# Designing a minibinder against an ArsR family regulator

The target is an ArsR family transcriptional regulator from Gammaproteobacteria: MSADKFFKCLADETRLRCLALLYSRDALCVCDLTEALETSQPKISRHLAQLRACDLVSDHREGQWVFYRLHPDLAPWQLNVLNSTHAALASKLTFREDLRRLEAAEYRKPATRCP

The starting binder has 68 residues: MESSPEEIEEALERLRRPMREVFPENGVSEAERDAFYPLARVLLRLGMGPEEVRKIVEDAVRQASRSR

The two are predicted to dock like this:
Amino acid sequence: MSADKFFKCLADETRLRCLALLYSRDALCVCDLTEALETSQPKISRHLAQLRACDLVSDHREGQWVFYRLHPDLAPWQLNVLNSTHAALASKLTFREDLRRLEAAEYRKPATRCP
Amino acid sequence: MESSPEEIEEALERLRRPMREVFPENGVSEAERDAFYPLARVLLRLGMGPEEVRKIVEDAVRQASRSR
Repeated sequence: MSADKFFKCLADETRLRCLALLYSRDALCVCDLTEALETSQPKISRHLAQLRACDLVSDHREGQWVFYRLHPDLAPWQLNVLNSTHAALASKLTFREDLRRLEAAEYRKPATRCP
Repeated sequence: MESSPEEIEEALERLRRPMREVFPENGVSEAERDAFYPLARVLLRLGMGPEEVRKIVEDAVRQASRSR
């Protein structure tokens, strides 16, 4: 994947926040991301589709649920950029609140909504 | 943090000069350069300072250049 395509895909607030959460977790479903970012499922699904089209995330299905993860074929330099971005976001209020909401959702997660 | 759109664009303008000097000499295309500034804008909007953003973008340029 070219560097310009990679950076263009990172250059959106919602997409960058999704990527940072996926960097801190192995896989997340759409409902987890929706709760963490406090936005609608259609908006999250649209951004995830864009990330998939850029080859930044991949998805797999388990029953009726779709799980997203960072694409397994990301090059080391791409992972290093994601790491640096995540580390810089770790102290910022927006991302700390995203992570807090994700952790709360993981605690309350019913078996039928997300594994 | 209430950076106005004008403050964000001023910070981006200060970043353009250092990045112009890195991009051409490292084989970074105009398209790659153009992609970095929108990312820098998002990072500024998320509350990062200009020097923090500059470091992230410069490191990304160096790493992308080495992957060629």

The binder's second helix lies along the target's Ala3 to Glu13, and its third meets the target's Trp77 to Lys92. The site combines nonpolar side chains, such as Phe7 and Leu89, with charged ones, such as Asp4 and Glu13. All structures and binding outcomes here are predictions, with no measurements behind them.

Each candidate is made by mutating the best binder so far, the incumbent, and is compared with it.

## 1. Glutamate 32 to aspartate, glutamate 52 to arginine

Glu32 in helix 2 rests against the target's Ala3 and Asp4, while Glu52 in helix 3 forms a salt bridge with target Lys92. The candidate is predicted to bind worse. Asp32 sits near the like charge of Asp4, and Arg52 trades the bridge for contact with target Ala88. Either could be responsible.

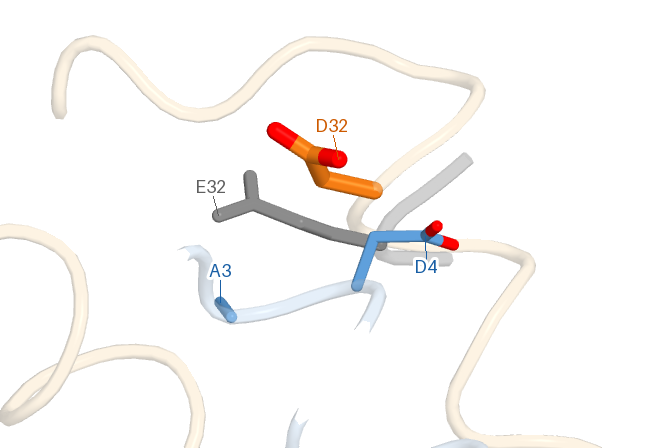
Glutamate 32 to aspartate beside target Ala3 and Asp4, with the old side chain gray, the new one orange and target residues blue. Only one of the repeated predictions is pictured each time, with dashes for its possible hydrogen bonds; a bond that most other predictions lack is treated as absent in the text.

## 2. Leucine 43 to histidine, isoleucine 56 to arginine

Leu43 in helix 2 grazes the target's Leu16 and Thr85; Ile56 in helix 3 grazes its Ser84, Thr85 and Ala88. Predicted affinity falls sharply. No reliable complex emerges, perhaps because polar groups disrupt nonpolar packing within the binder or at the interface.

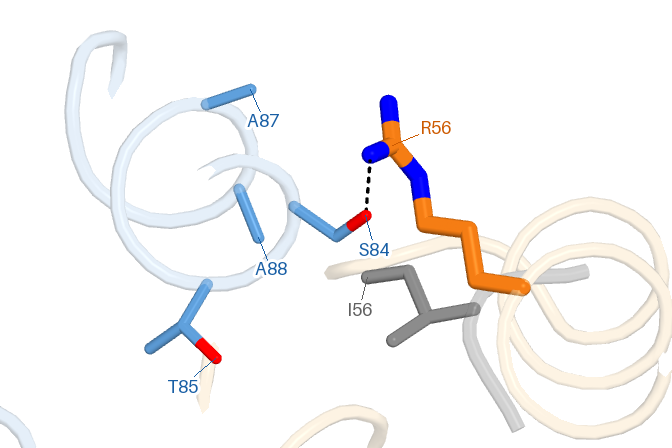
Isoleucine 56 to arginine, with target Ser84, Thr85 and Ala88.

## 3. Glutamine 63 to alanine

Gln63 in helix 3 touches the target's Trp77 and hydrogen-bonds to its Asn80. In the model, this candidate associates about as readily as the incumbent, which stays. Ala63 keeps only the Trp77 contact, so the hydrogen bond appears dispensable.

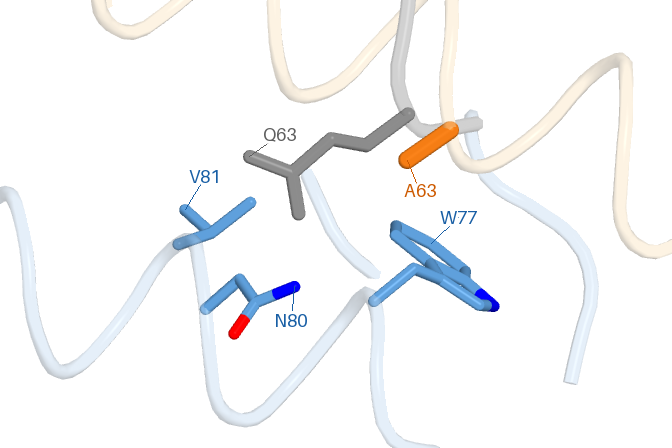
Glutamine 63 to alanine, with target Trp77, Asn80 and Val81.

## 4. Leucine 39 to glutamine, glutamate 52 to leucine

Leu39 in helix 2 nestles against the target's Phe7, Leu10 and Ala11, and Glu52 pairs with its Lys92. Predicted binding worsens greatly. The model finds no dependable placement. An amide suits the nonpolar patch poorly and leucine cannot form a salt bridge, so both may contribute.

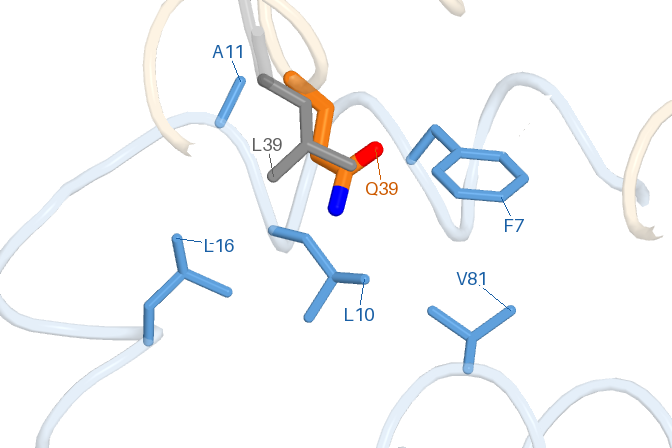
Leucine 39 to glutamine, with target Phe7, Leu10 and Ala11.

## 5. Isoleucine 56 to valine, serine 67 to alanine

Ile56 lightly touches the target's Ser84, Thr85 and Ala88; Ser67, late in helix 3, hydrogen-bonds to its Trp77. The candidate is predicted to bind better and becomes the incumbent. Val56 keeps the light contacts, and Ala67 still meets Trp77 without the bond. Binder Val42 and Gln63 now reach target Leu16 and Val81 respectively, suggesting that the helices settle differently.

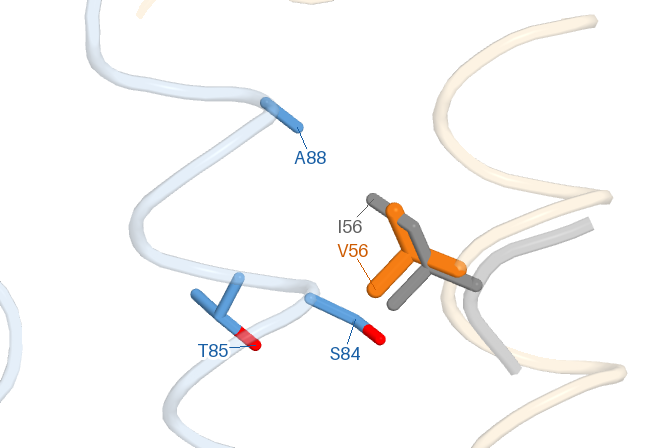
Isoleucine 56 to valine, with target Ser84, Thr85 and Ala88.

## 6. Alanine 31 to glutamine, alanine 35 to isoleucine

In helix 2, Ala31 brushes the target's Asp4, and Ala35 contacts its Asp4 and Lys8. Computed affinity is essentially flat, so neither mutation is kept. Gln31 remains peripheral, while Ile35 exchanges Lys8 for target Phe7, apparently an even trade.

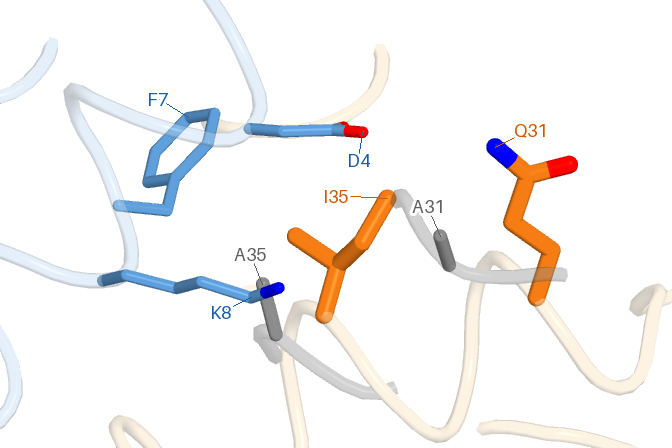
Alanine 31 to glutamine and alanine 35 to isoleucine, with target Asp4, Phe7 and Lys8.

## 7. Alanine 60 to arginine, arginine 68 to lysine

Ala60 in helix 3 fits against the target's Phe7 and Val81; the terminal Arg68 makes no lasting contact. The candidate is expected to associate less readily than the incumbent. Lys68 stays free. Arg60 reaches target Ala3, Phe7 and Trp77, but binder Gln63 loses target Asn80 and Val81, suggesting that the long side chain displaces the helix.

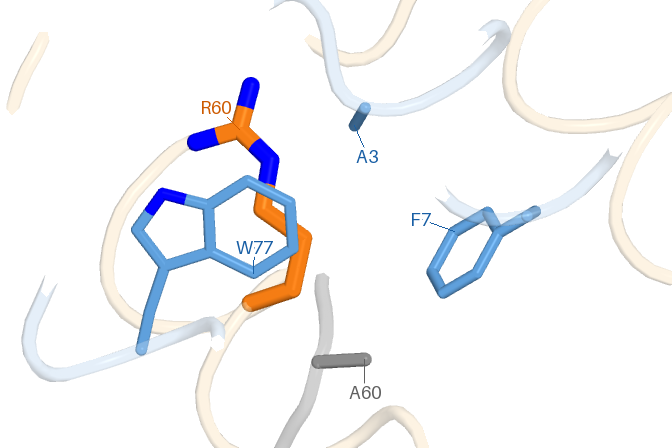
Alanine 60 to arginine near target Ala3, Phe7 and Trp77, with the old binder laid onto the new pose.

## 8. Arginine 45 to glutamate, glutamine 63 to aspartate

Arg45 in helix 2 skims the target's Glu13, and Gln63 contacts its Trp77, Asn80 and Val81. Predicted binding worsens. Glu45 has no stable contact, and Asp63 loses the hydrogen bond and most packing. Since alanine is tolerated at 63, the added negative charges are likelier causes than the missing bond.

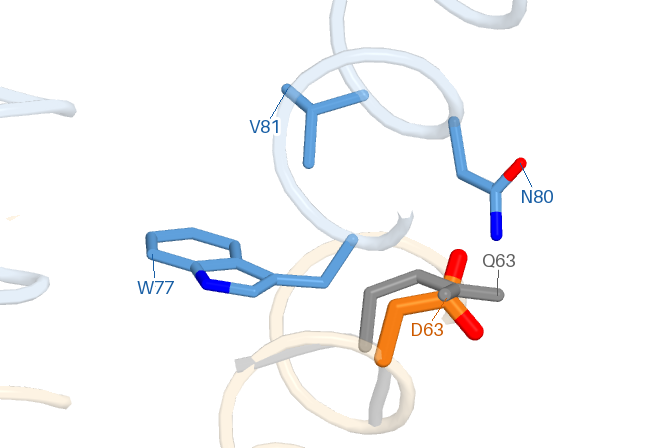
Glutamine 63 to aspartate, with target Trp77, Asn80 and Val81.

## 9. Serine 3 to methionine

Ser3, in the binder's opening loop, has no persistent target contact. The candidate is predicted to bind about the same and is set aside. Met3 also finds nothing to touch, which probably explains the indifference.

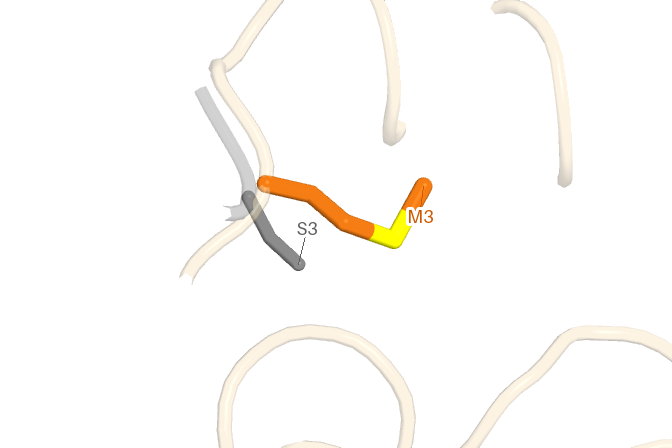
Serine 3 to methionine, with no target residue near enough to draw.

## 10. Glutamate 32 to leucine, alanine 64 to valine

Glu32 lies against the target's Asp4, and Ala64 in helix 3 against its Phe7 and Trp77. Computed affinity rises, and both mutations carry forward. Leu32 covers target Ala3, Asp4 and Phe7, while Val64 adds Ala3 to its contacts. Fuller nonpolar packing and the removal of an acid beside Asp4 plausibly both help.

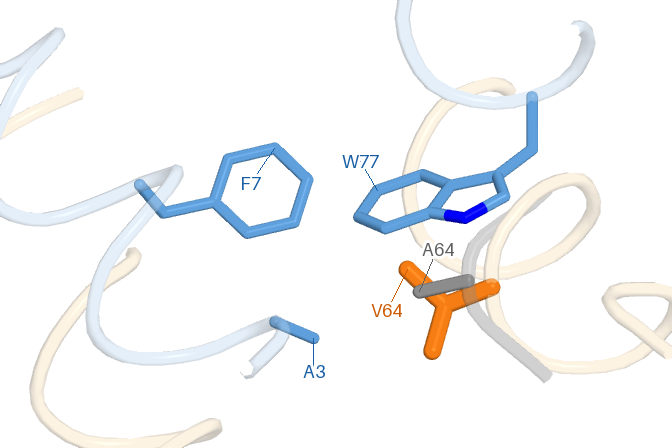
Alanine 64 to valine, with target Ala3, Phe7 and Trp77.

## 11. Glutamate 2 to arginine

Glu2, in the opening loop, makes no steady contact with the target. The candidate is predicted to associate more readily and replaces the incumbent. Arg2 forms a salt bridge with target Glu13, the likely source of the gain, and binder Leu46 picks up target Leu16.

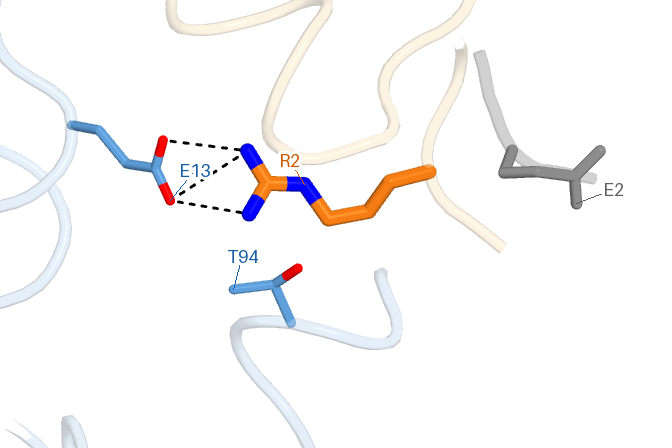
Glutamate 2 to arginine, with target Glu13 and Thr94.

## 12. Valine 42 to glutamate, alanine 67 to phenylalanine

Val42 in helix 2 sits among the target's Ala11, Asp12, Glu13 and Leu16; Ala67 touches its Trp77. Predicted binding worsens greatly. Glu42 hydrogen-bonds to the Glu13 backbone but loses Leu16 and brings two negative charges together. Phe67 still meets Trp77. Repulsion is a plausible cause, though the larger ring may share the blame.

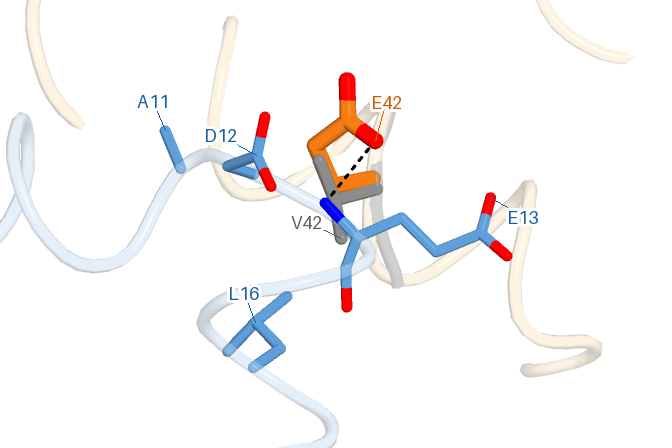
Valine 42 to glutamate, with target Ala11, Asp12, Glu13 and Leu16.

## 13. Leucine 32 to alanine, alanine 60 to glutamate

Leu32 covers the target's Ala3, Asp4 and Phe7, and Ala60 meets its Phe7 and Val81. The candidate is predicted to bind worse. Ala32 loses Phe7 and scarcely reaches the others. Glu60 gains a hydrogen bond to target Thr85, which may not repay the lost packing or a charge placed beside nonpolar residues.

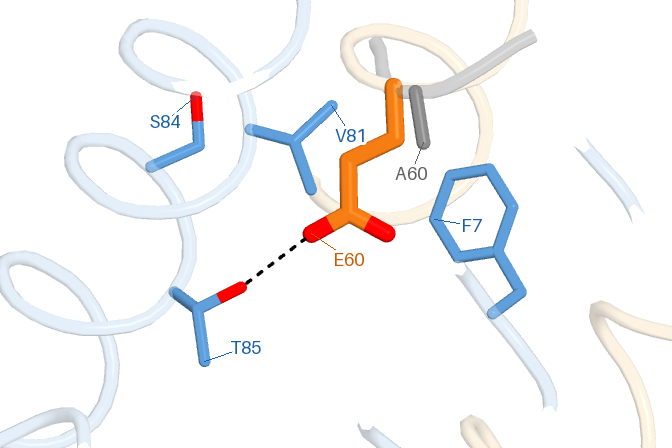
Alanine 60 to glutamate, with target Phe7, Val81 and Thr85.

## 14. Glutamate 52 to tryptophan

Glu52 holds the salt bridge with target Lys92. Modelled affinity drops steeply. No trustworthy complex is found, and this single mutation shows that the position matters. Loss of the bridge, the bulk of the ring or both could explain it.

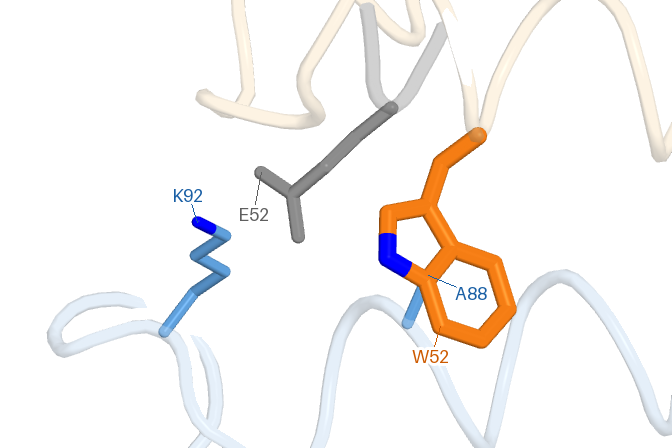
Glutamate 52 to tryptophan, with target Ala88 and Lys92.

## 15. Proline 38 to alanine, alanine 60 to serine

Pro38 in helix 2 just reaches the target's Ala11, and Ala60 contacts its Phe7 and Val81. The candidate is expected to associate more readily and becomes the incumbent. Ala38 remains marginal and Ser60 keeps only Phe7, so their contacts do not explain the gain. Removing a proline may steady helix 2, where Ala35 now touches target Lys8.

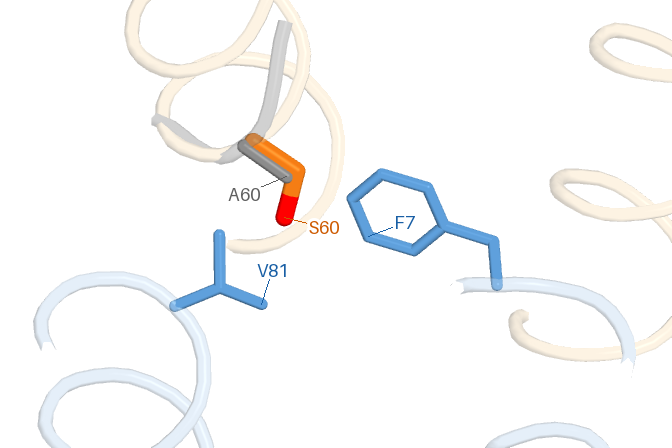
Alanine 60 to serine, with target Phe7 and Val81.

## 16. Leucine 32 to glutamine, glutamate 52 to aspartate

Leu32 lies on the target's Ala3, Asp4 and Phe7, while Glu52 bridges to its Lys92. Predicted binding worsens greatly. Gln32 hydrogen-bonds to Asp4 but gives up Ala3 and Phe7. Asp52 keeps the charge yet hardly reaches Lys92, probably because it is one carbon shorter.

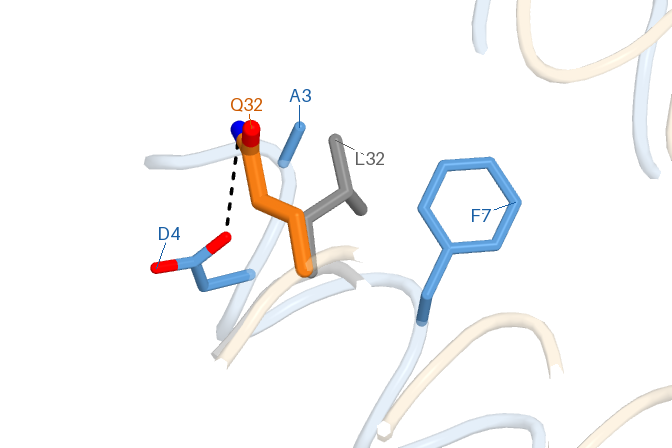
Leucine 32 to glutamine, with target Ala3, Asp4 and Phe7.

## 17. Proline 24 to glutamate, alanine 31 to proline

Pro24 in helix 1 has no lasting target contact, and Ala31 touches target Asp4. The candidate is predicted to bind better and takes over as incumbent. Both positions keep their contact patterns, while binder Leu46 regains target Leu16. The cause is unclear, although proline often suits the first turn of a helix, where residue 31 sits.

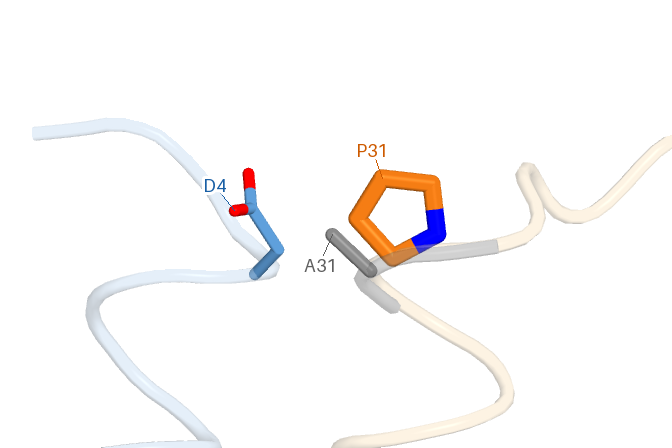
Alanine 31 to proline, with target Asp4.

## 18. Phenylalanine 36 to leucine

Phe36 in helix 2 leans on the target's Phe7. Computed affinity stays about level, and the incumbent stands. Leu36 keeps the contact, suggesting that nonpolar bulk suffices here without an aromatic ring.

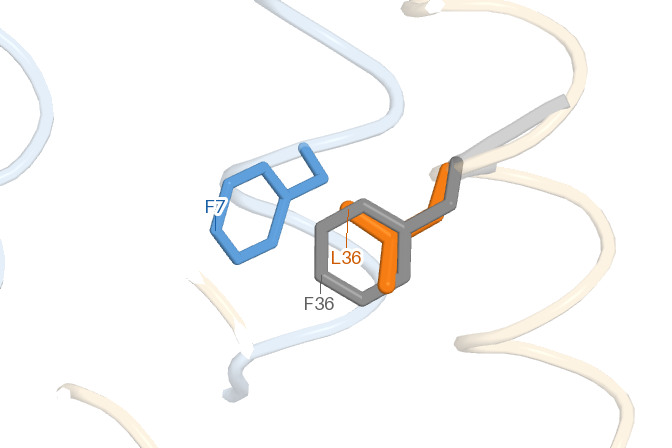
Phenylalanine 36 to leucine, with target Phe7.

## The final design

Candidate 17 is the overall best, with a confidently modelled interface and far better predicted binding than the start. It carries Arg2, Glu24, Pro31, Leu32, Ala38, Val56, Ser60, Val64 and Ala67.

Its sequence is: MRSSPEEIEEALERLRRPMREVFEENGVSEPLRDAFYALARVLLRLGMGPEEVRKVVEDSVRQVSRAR

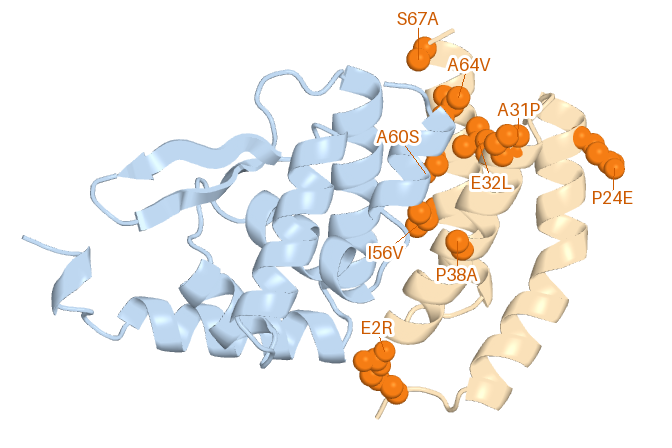
The final complex, with the target pale blue, the binder pale orange and side chains that differ from the start as orange spheres.

## What the target wants

The predictions favor nonpolar packing around target Phe7, supplied by binder Leu32, Leu39, Val64 and either phenylalanine or leucine at 36. Binder Val42, Leu46 and Met48 extend the contact toward target Leu16 and Leu89. Two salt bridges complete it: binder Arg2 with target Glu13, and binder Glu52 with target Lys92. Every candidate that replaces Glu52 fares worse.

The favored designs also keep a small residue at binder position 60, alanine at 67 and aliphatic residues at 43 and 56. The predictions argue against acids near target Asp4 and Glu13, long charged side chains at binder position 60, and trading nonpolar packing for a hydrogen bond. Most of these preferences come from paired mutations, so the share of each position remains an inference.